# Designing a minibinder for a type II secretion protein E domain

The target is a bacterial type II secretion system protein E domain-containing protein from Enterobacterales.

Target sequence: MIDLTGVYHKRCVVLSTLHTNSAAGAVTRLRDMGVEPFLLATSLLGVMAQRLVRKLCPQCRRPVTAGAEEPLPAGSQFFRPGGCPACNFTGYRGRTAIHELLLVDDPLRSAILHGEDEAGMTQRLGGATLYQNGLERVLAGITSLEEVTRVTRRS

Starting minibinder: MDDKEEEKKEFIEALKKFIKEISKRNKVKFDDDKFIKEVEEQVKEIYDDDDDDDFYIFIVIKI

Here is the predicted structure of the unmutated complex.
């Protein structure tokens, strides 16, 4: 069940949690739950998706150079978890957020109205996906590829 | 505990930025202080109730 506890204001409602993998997936989920496409297309202003990833422990993270098999530019540096007393040997300390912002414009309204699937709507984000936001954090040394893959590919 | 409070702060900051962008894009002004406080209270309740869920989504709908 969607928790639709809305913060009511004269022009909008802020809705909370859905079980989806992305902001685009939330649109698909709302249609699947019976929200009429015309209503959704005319009323939706935007969707923000957030996932939490564990942060690499800065004391024991291990640098690695990206090869051809990683979804990063070849030769770039990233990090893998280590394990030390500071992180109770998990390799991670704390969590941070990665985000996907879906801002509804006229092309996207048309896509929603005509029943475009999650993949099509994701392409309209122009690379501003949850996964790509996560990869930016990986390149910054904040989290690991494993964490980003975990939260963006679970279904 | 400090980690969980920091996560909530990050989330609220991201949400404020998102709401501001929605307002700008649609040329509509929301009451940032009052509206944001109400949103913060709802986020806090959801966040505290769902310890295992690392996924949150916020939907803004025109009424």
């Amino acid at each position: 069940m969607i928790d639709l506890t809305g913060v009511y204001h004269k022009r909008c409602v802020v809705l909370s949690t859905l079980h989806t993998n992305s902001a685009a997936g939330a649109v698909t989920r709302l249609r699947d739950m019976g929200v009429e496409p015309f209503l959704l297309a005319t009323s939706l202003l935007g969707v923000m998706a957030q996932r939490l990833v564990r942060k690499l422990c800065p004391q024991c993270r291990r640098p690695v150079t990206a090869g051809a098999e990683e979804p990063l530019p070849a030769g770039s540096q990233f990090f893998r978890p280590g394990g030390c007393p500071a992180c109770n040997f998990t390799g991670y300390r704390g969590r941070t957020a990665i985000h996907e912002l879906l801002l509804v414009d006229d092309p996207l309204r048309s896509a929603i109205l005509h029943g475009e699937d999650e993949a099509g709507m994701t392409q309209r984000l122009g690379g501003a996906t949850l996964y790509q936001n996560g990869l930016e954090r990986v390149l910054a040394g904040i989290t690991s590829l494993e964490e980003v893959t975990r939260v963006t590919r679970r279904s | 505990m400090d980690d969980k409070e920091e996560e909530k702060k990050e989330f609220i900051e991201a949400l404020k930025k998102f709401i501001k962008e929605i307002s700008k894009r649609n040329k509509v002004k929301f009451d940032d202080d009052k509206f944001i406080k109400e949103v913060e209270e709802q986020v806090k309740e959801i966040y505290d109730d769902d310890d295992d869920d690392d996924f949150y989504i916020f939907i803004v709908i025109k009424i």

All structures and binding effects here are computed estimates that would need confirming by experiment.

## The binder's strand and the loop before it

The first round makes Phe35Leu/Asp54Val/Phe55Gln in the starting binder, the current lead. Helical Phe35 touches target Val7, His9 and Cys12; in the loop, Asp54 forms salt bridges with target Arg51 and Arg150, and Phe55 lies against Thr20 and Arg51. Would this variant lose grip?

No, its predicted grip stays about the same, and the lead stands. The Asp54 salt bridges go, but Gln55 hydrogen-bonds to target Thr20 and Asn21, perhaps compensating.

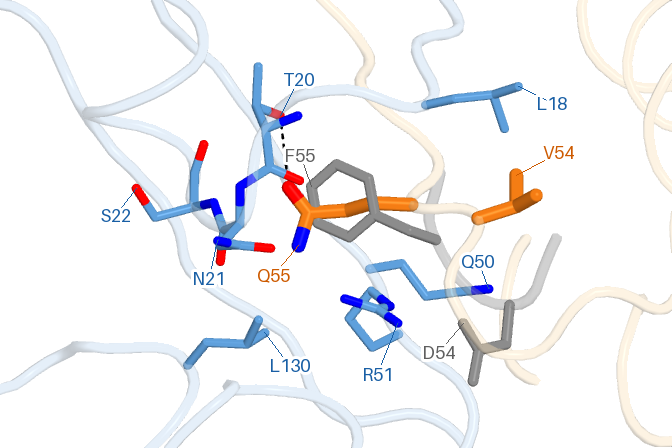
Phe55Gln/Asp54Val near target Thr20, Asn21 and Arg51, with old side chains gray, new ones orange and target residues blue. The close-ups each come from a single predicted structure, whose polar contacts are dashed; the description keeps to bonds found in a majority of the models.

Binder Phe11 rests on target Met48 and Gln50, Glu38 on Val7, and strand residue Ile61 pairs backbones with Val13. Does Phe11Trp/Glu38Ala/Ile61Pro hold the target more firmly than the current lead?

No, less firmly, the prediction says. Trp11 hydrogen-bonds to target Gln50, but Ala38 loses contact and Pro61 loses the pairing, probably because proline has no backbone NH to donate.

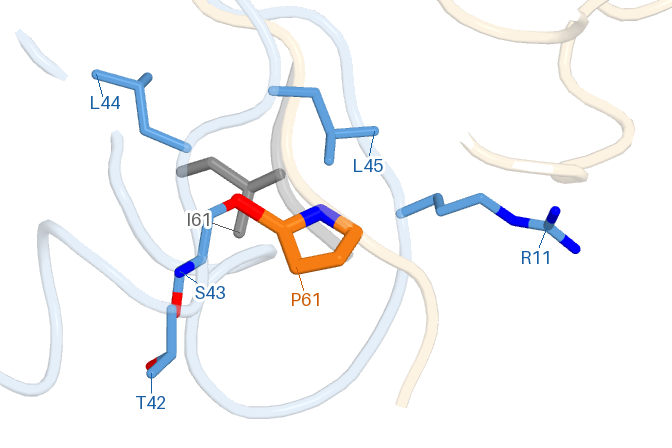
Ile61Pro near target Ser43 and Leu45, with the old binder overlaid on the new pose.

Asp54Val/Ile57Thr/Lys62Tyr changes the salt-bridging aspartate and two strand residues: Ile57, against target Ala26 and Ala49, and Lys62, against Ser43 and Leu45. Is affinity lost or gained?

It gains predicted affinity and becomes the current lead. Thr57 hydrogen-bonds to target Leu18 and Thr20, Tyr62 spreads over Arg11 to Val13, and Val54 touches Leu52. The strand's pairing also shifts, so binder Ile61 now faces target Val14. A small hydroxyl and a broad ring may seat the strand better, though neither is tested alone.

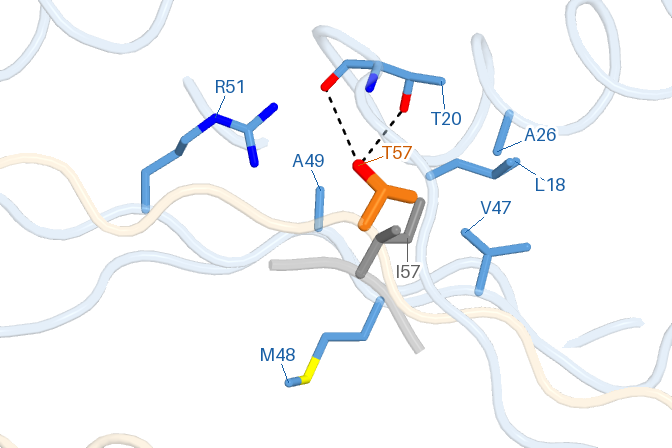
Ile57Thr among target Leu18, Thr20 and Ala49.

## The helices and the strand's flanks

In the binder's first helix, Ala14 touches target His99 and Asn26 touches Leu45; Val28, just beyond, grazes Tyr8. Would Ala14Tyr/Asn26Leu/Val28Ser loosen the grip?

Yes, the modelled grip loosens greatly. Each new residue keeps its partner, while binder Phe11 loses target Leu52 and its bond to Gln50. Tyrosine may be too bulky where alanine sat, but the contacts leave the cause uncertain.

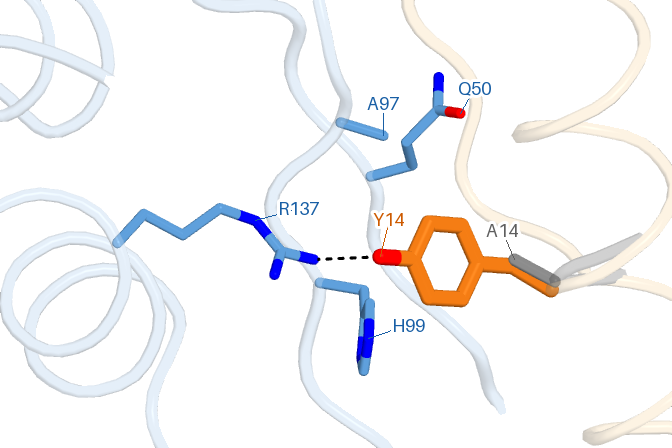
Ala14Tyr beside target His99.

Binder Glu7 forms a salt bridge with target Arg95, Phe30 covers Tyr8, Val13 and Leu45, and Tyr56 bonds to the Gln50 backbone. Does Glu7Gln/Phe30Trp/Tyr56Gln bind more firmly?

No, it is expected to bind less firmly. Gln7 and Gln56 only brush the target, and Trp30 loses target Tyr8. Removing a charge pair and loosening the strand's start could both contribute.

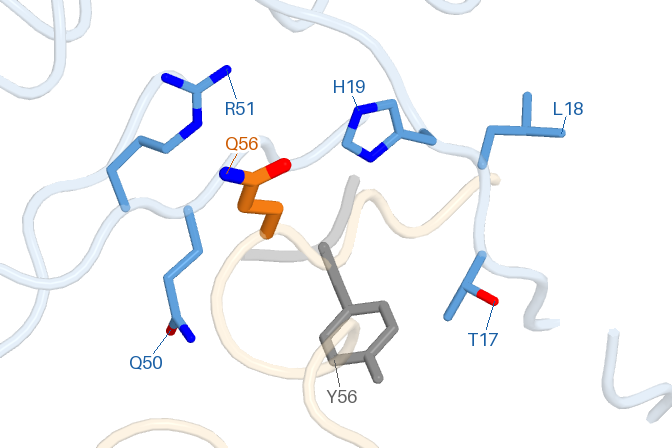
Tyr56Gln near target Leu18, Gln50 and Arg51.

Next comes Phe11Met/Phe55Asn/Ile61Leu, whose original residues lean on target Gln50 and Leu52, on Arg51, and on Ser43, respectively. Does affinity fall or rise?

Computed affinity rises, making this the current lead. Met11 makes little contact, but Asn55 hydrogen-bonds to target His19 and Leu52, Leu61 reaches Leu44, and binder Phe35 settles on Val13 to Leu15. A better-anchored loop and extra hydrophobic packing plausibly share the credit.

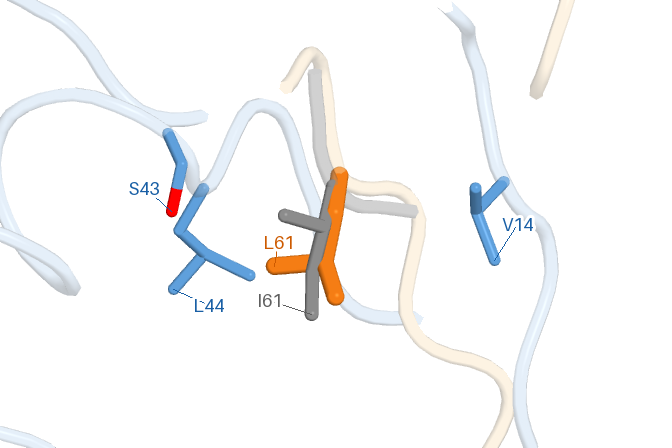
Ile61Leu beside target Val14, Ser43 and Leu44.

Binder Arg25 lies on target Leu103, Phe30 on Val13 and Leu45, and Ile46 skims Thr17. Would Arg25Val/Phe30Met/Ile46Leu cost any grip?

No, the predicted grip hardly changes, and the lead stays. Val25 adds target Asp105, Met30 retains only Val13, and Leu46 has no lasting partner. These small changes may cancel.

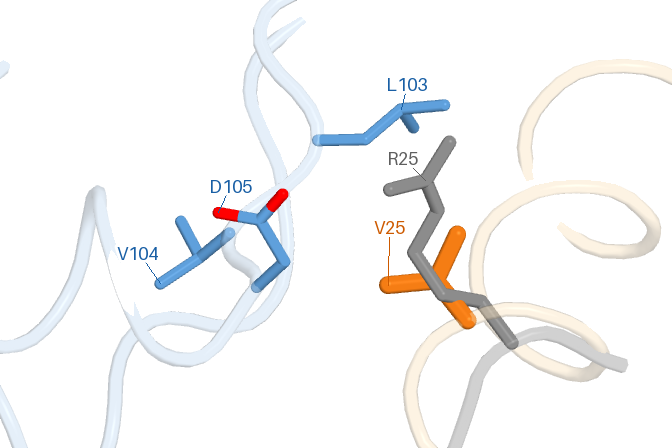
Arg25Val beside target Leu103 and Asp105.

## The strand's side chains and their surroundings

Binder Lys4 sits near the like-charged target Arg95, Phe58 spans Leu15, Thr17, Met48 and Gln50, and Ile63 touches Val14. Is the target held more firmly by Lys4Met/Phe58Met/Ile63Val?

No, far less firmly in the model. Met4 makes no stable contact, Met58 stops packing against target Met48 and Gln50, and Val63 loses Val14. Backbone pairing survives, suggesting that side-chain packing matters too.

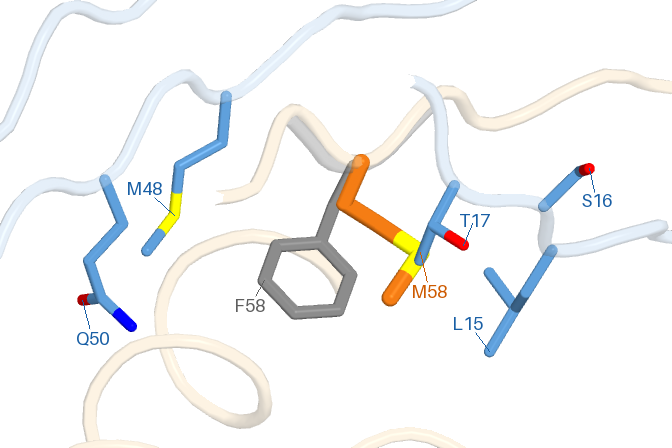
Phe58Met among target Leu15, Thr17, Met48 and Gln50.

Phe58Lys/Leu61Gln/Tyr62His alters that same phenylalanine, the leucine on target Leu44, and the tyrosine across Arg11 to Val13. Does it lose or gain affinity?

It loses predicted affinity. Lys58 and Gln61 hydrogen-bond to target Thr17 and Ser43, but Lys58 gives up packing on Met48 and His62 loses the bond to Arg11. Polar groups seem a poor exchange on this largely hydrophobic surface.

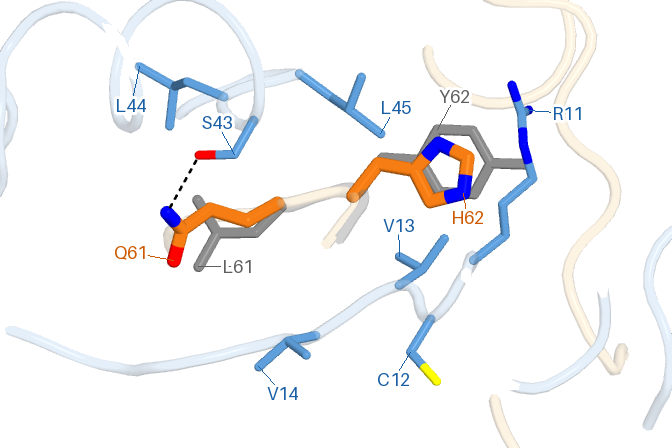
Tyr62His/Leu61Gln near target Arg11, Val13, Ser43 and Leu44.

Binder Glu10 hydrogen-bonds to target Thr96, Glu21 grazes Leu103, and Ile63 rests on Val14. Would Glu10Lys/Glu21Gln/Ile63Leu slacken the hold?

No, the computed hold is about equal, so the lead remains. Lys10 approaches the like-charged target Lys55, but Gln21 settles against Leu103 and Leu63 keeps Val14. A new salt bridge from binder Arg25 to target Asp105 may offset the repulsion.

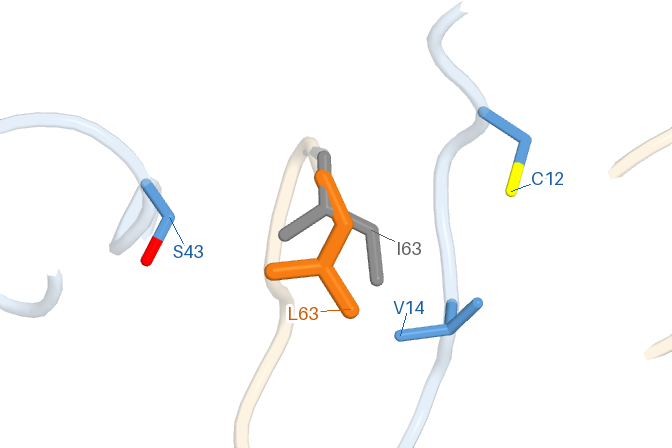
Ile63Leu beside target Cys12 and Val14.

## The hydrophobic patch under the first helix

Binder Leu15 touches target Met48, Phe18 covers Gly46 to Met48, Leu101 and Leu103, and Asn55 bonds to His19 and Leu52. Does Leu15Phe/Phe18Glu/Asn55Ser bind more firmly than the current lead?

No, predicted binding is much weaker. Phe15 keeps target Met48 and Ser55 switches to Thr20 and Asn21, while Glu18 covers less of the patch. Placing a charge among hydrophobic residues is the likeliest cost.

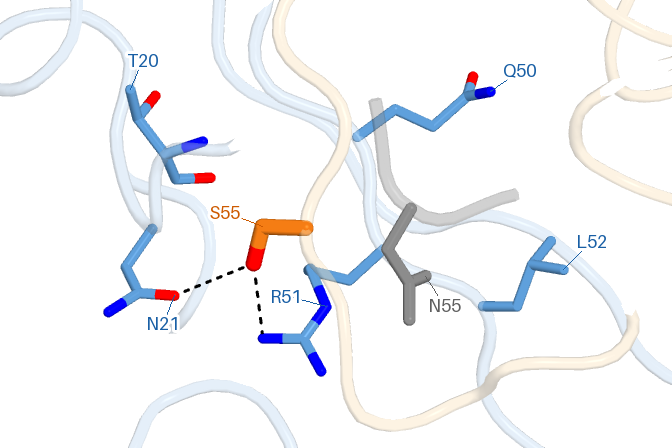
Asn55Ser near target Thr20, Asn21 and Arg51.

With Arg25Glu/Phe30Leu/Leu61Ile, the residues replaced touch target Leu103, Val13 and Leu45, and Leu44, respectively. Which way does affinity move?

Neither way appreciably, by the prediction, and the lead holds. Glu25 nears the like-charged target Asp105, Leu30 keeps Val13, and Ile61 returns to Ser43. These positions appear fairly tolerant.

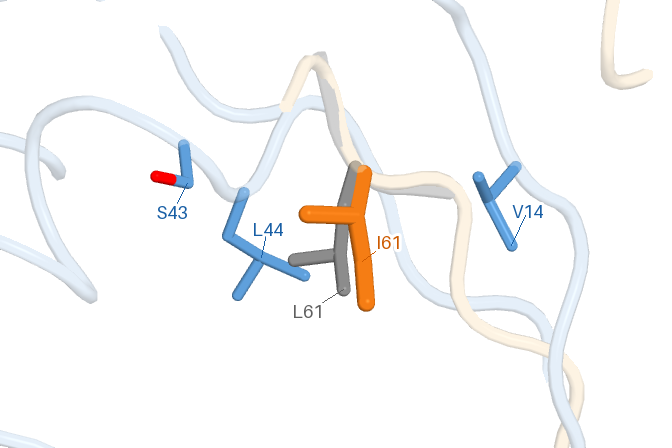
Leu61Ile beside target Val14, Ser43 and Leu44.

Phe18Met/Ile22Leu/Ile59Val changes the ring on the hydrophobic patch, its helical neighbor on target Leu45, and a strand residue against Leu18, Ala26 and Leu30. Would the grip suffer?

No, the modelled grip is similar, and the lead is kept. Met18 retains target Met48, Leu101 and Leu103, Leu22 adds Gly46 and Leu103, and Val59 loses Ala26 and Leu30. Position 18 seems to need hydrophobicity more than a ring.

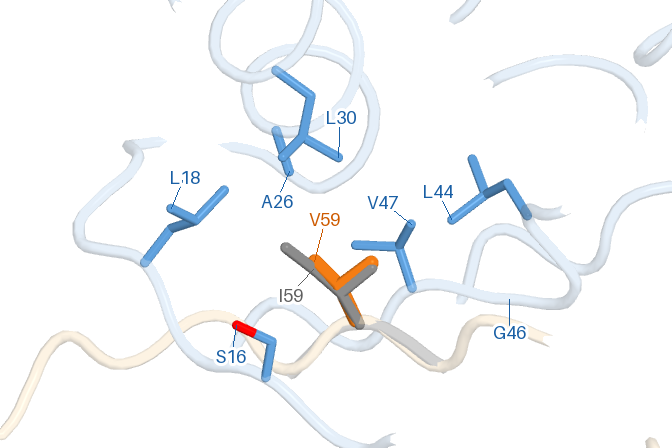
Ile59Val among target Ser16, Leu18, Ala26 and Leu30.

## The strand's aromatic residues and the interface rim

Binder Asn55 bonds to target His19 and Leu52, Phe58 reaches from Leu15 to Gln50, and Tyr62 bonds to Arg11. Does Asn55Gln/Phe58Tyr/Tyr62Phe hold on more firmly?

No, less firmly, as computed. Gln55 trades its bond to target Leu52 for Arg51, and Phe62 loses the Arg11 bond, which may matter. Tyr58 keeps the same partners, so contacts reveal no penalty for its hydroxyl.

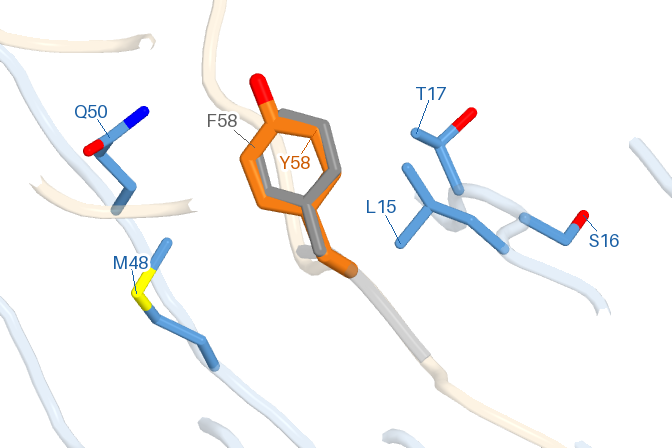
Phe58Tyr among target Leu15, Thr17, Met48 and Gln50.

Binder Asp53 brushes target His19, Tyr56 lies on Thr17 and His19, and Phe58 sits between Leu15 and Met48. Does Asp53Gln/Tyr56His/Phe58Leu lose or gain affinity?

It loses a great deal of predicted affinity. Gln53 lacks a partner, and His56 and Leu58 make only backbone bonds, to target Gln50 and Met48. The smaller side chains probably leave this surface poorly covered.

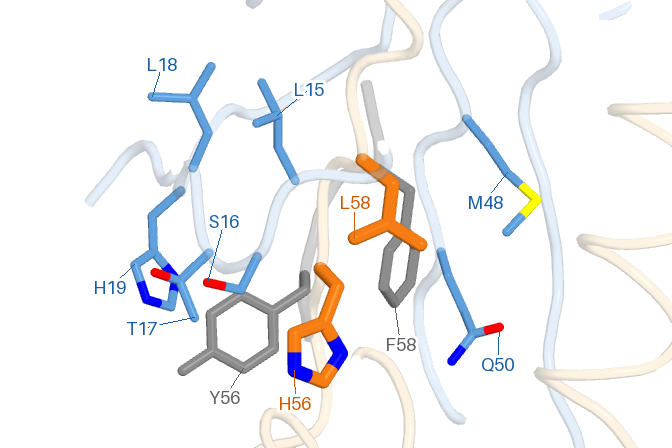
Phe58Leu/Tyr56His near target Thr17, His19, Met48 and Gln50.

Binder Glu10 bonds to target Thr96, Phe30 touches Val13 and Leu45, and loop residue Asp52 skims Arg95. Would Glu10Phe/Phe30Leu/Asp52Thr weaken the grip?

Yes, the predicted grip weakens. Phe10 moves onto target Ala97 and His99, Leu30 keeps Val13, and Thr52 hydrogen-bonds to Arg95. Leu30 and loss of the Thr96 bond were each tolerated earlier, so the bulky ring or the lost Asp52 charge may be responsible.

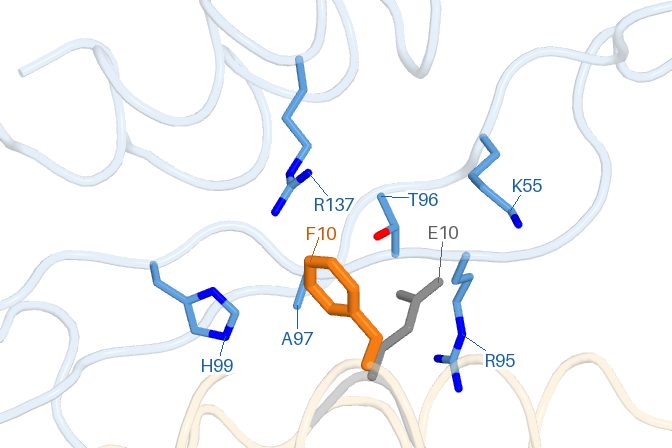
Glu10Phe near target Thr96, Ala97 and His99.

Binder Arg25 rests on target Leu103, Lys29 has no regular contact, and Gln42 touches and hydrogen-bonds to Leu15. Does Arg25Leu/Lys29Glu/Gln42Glu bind more firmly than the current lead?

Yes, more firmly in the prediction, and it takes the lead. Leu25 touches target Leu103 and Asp105, Glu29 stays clear, and Glu42 keeps only its packing. Val25 had the same partners without a gain, so the contacts do not explain the improvement.

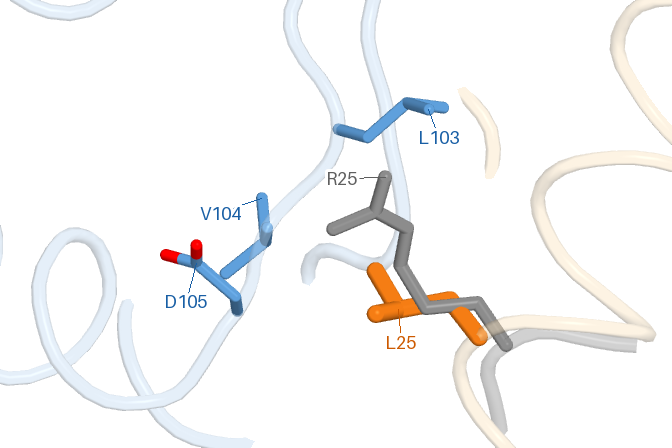
Arg25Leu beside target Leu103 and Asp105.

## The interface as a whole

This design is the best overall, predicted to bind far better than the start, with a confidently modelled interface. It carries Phe11Met/Arg25Leu/Lys29Glu/Gln42Glu/Asp54Val/Phe55Asn/Ile57Thr/Ile61Leu/Lys62Tyr.

Final minibinder: MDDKEEEKKEMIEALKKFIKEISKLNKVEFDDDKFIKEVEEEVKEIYDDDDDDVNYTFIVLYI

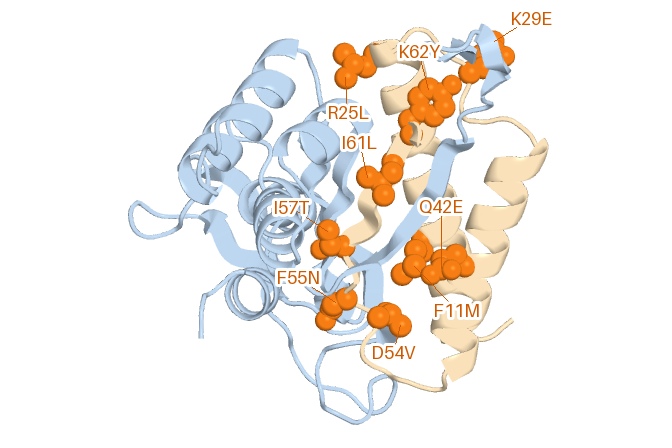
The final complex, target pale blue and binder pale orange, with side chains that differ from the start as orange spheres.

Because mutations came in groups, individual preferences are inferences. The predictions favor a binder strand that pairs with target Cys12 to Leu18 on one side and Ser43 to Met48 on the other. It does best with phenylalanine at 58, tyrosines at 56 and 62, threonine at 57, and aliphatic residues at 59, 61 and 63, preceded by a hydrogen-bonding Asn55.

On the binder's first helix, they favor a hydrophobic residue at 18 over target Met48, Leu101 and Leu103, a small one at 14, and glutamate at 7 facing target Arg95. Binder positions 25 and 30 allow more variety. The predictions argue against proline within the strand, charge at 18, large rings at 10 or 14, and replacing Phe58, since every variant lacking it fares worse.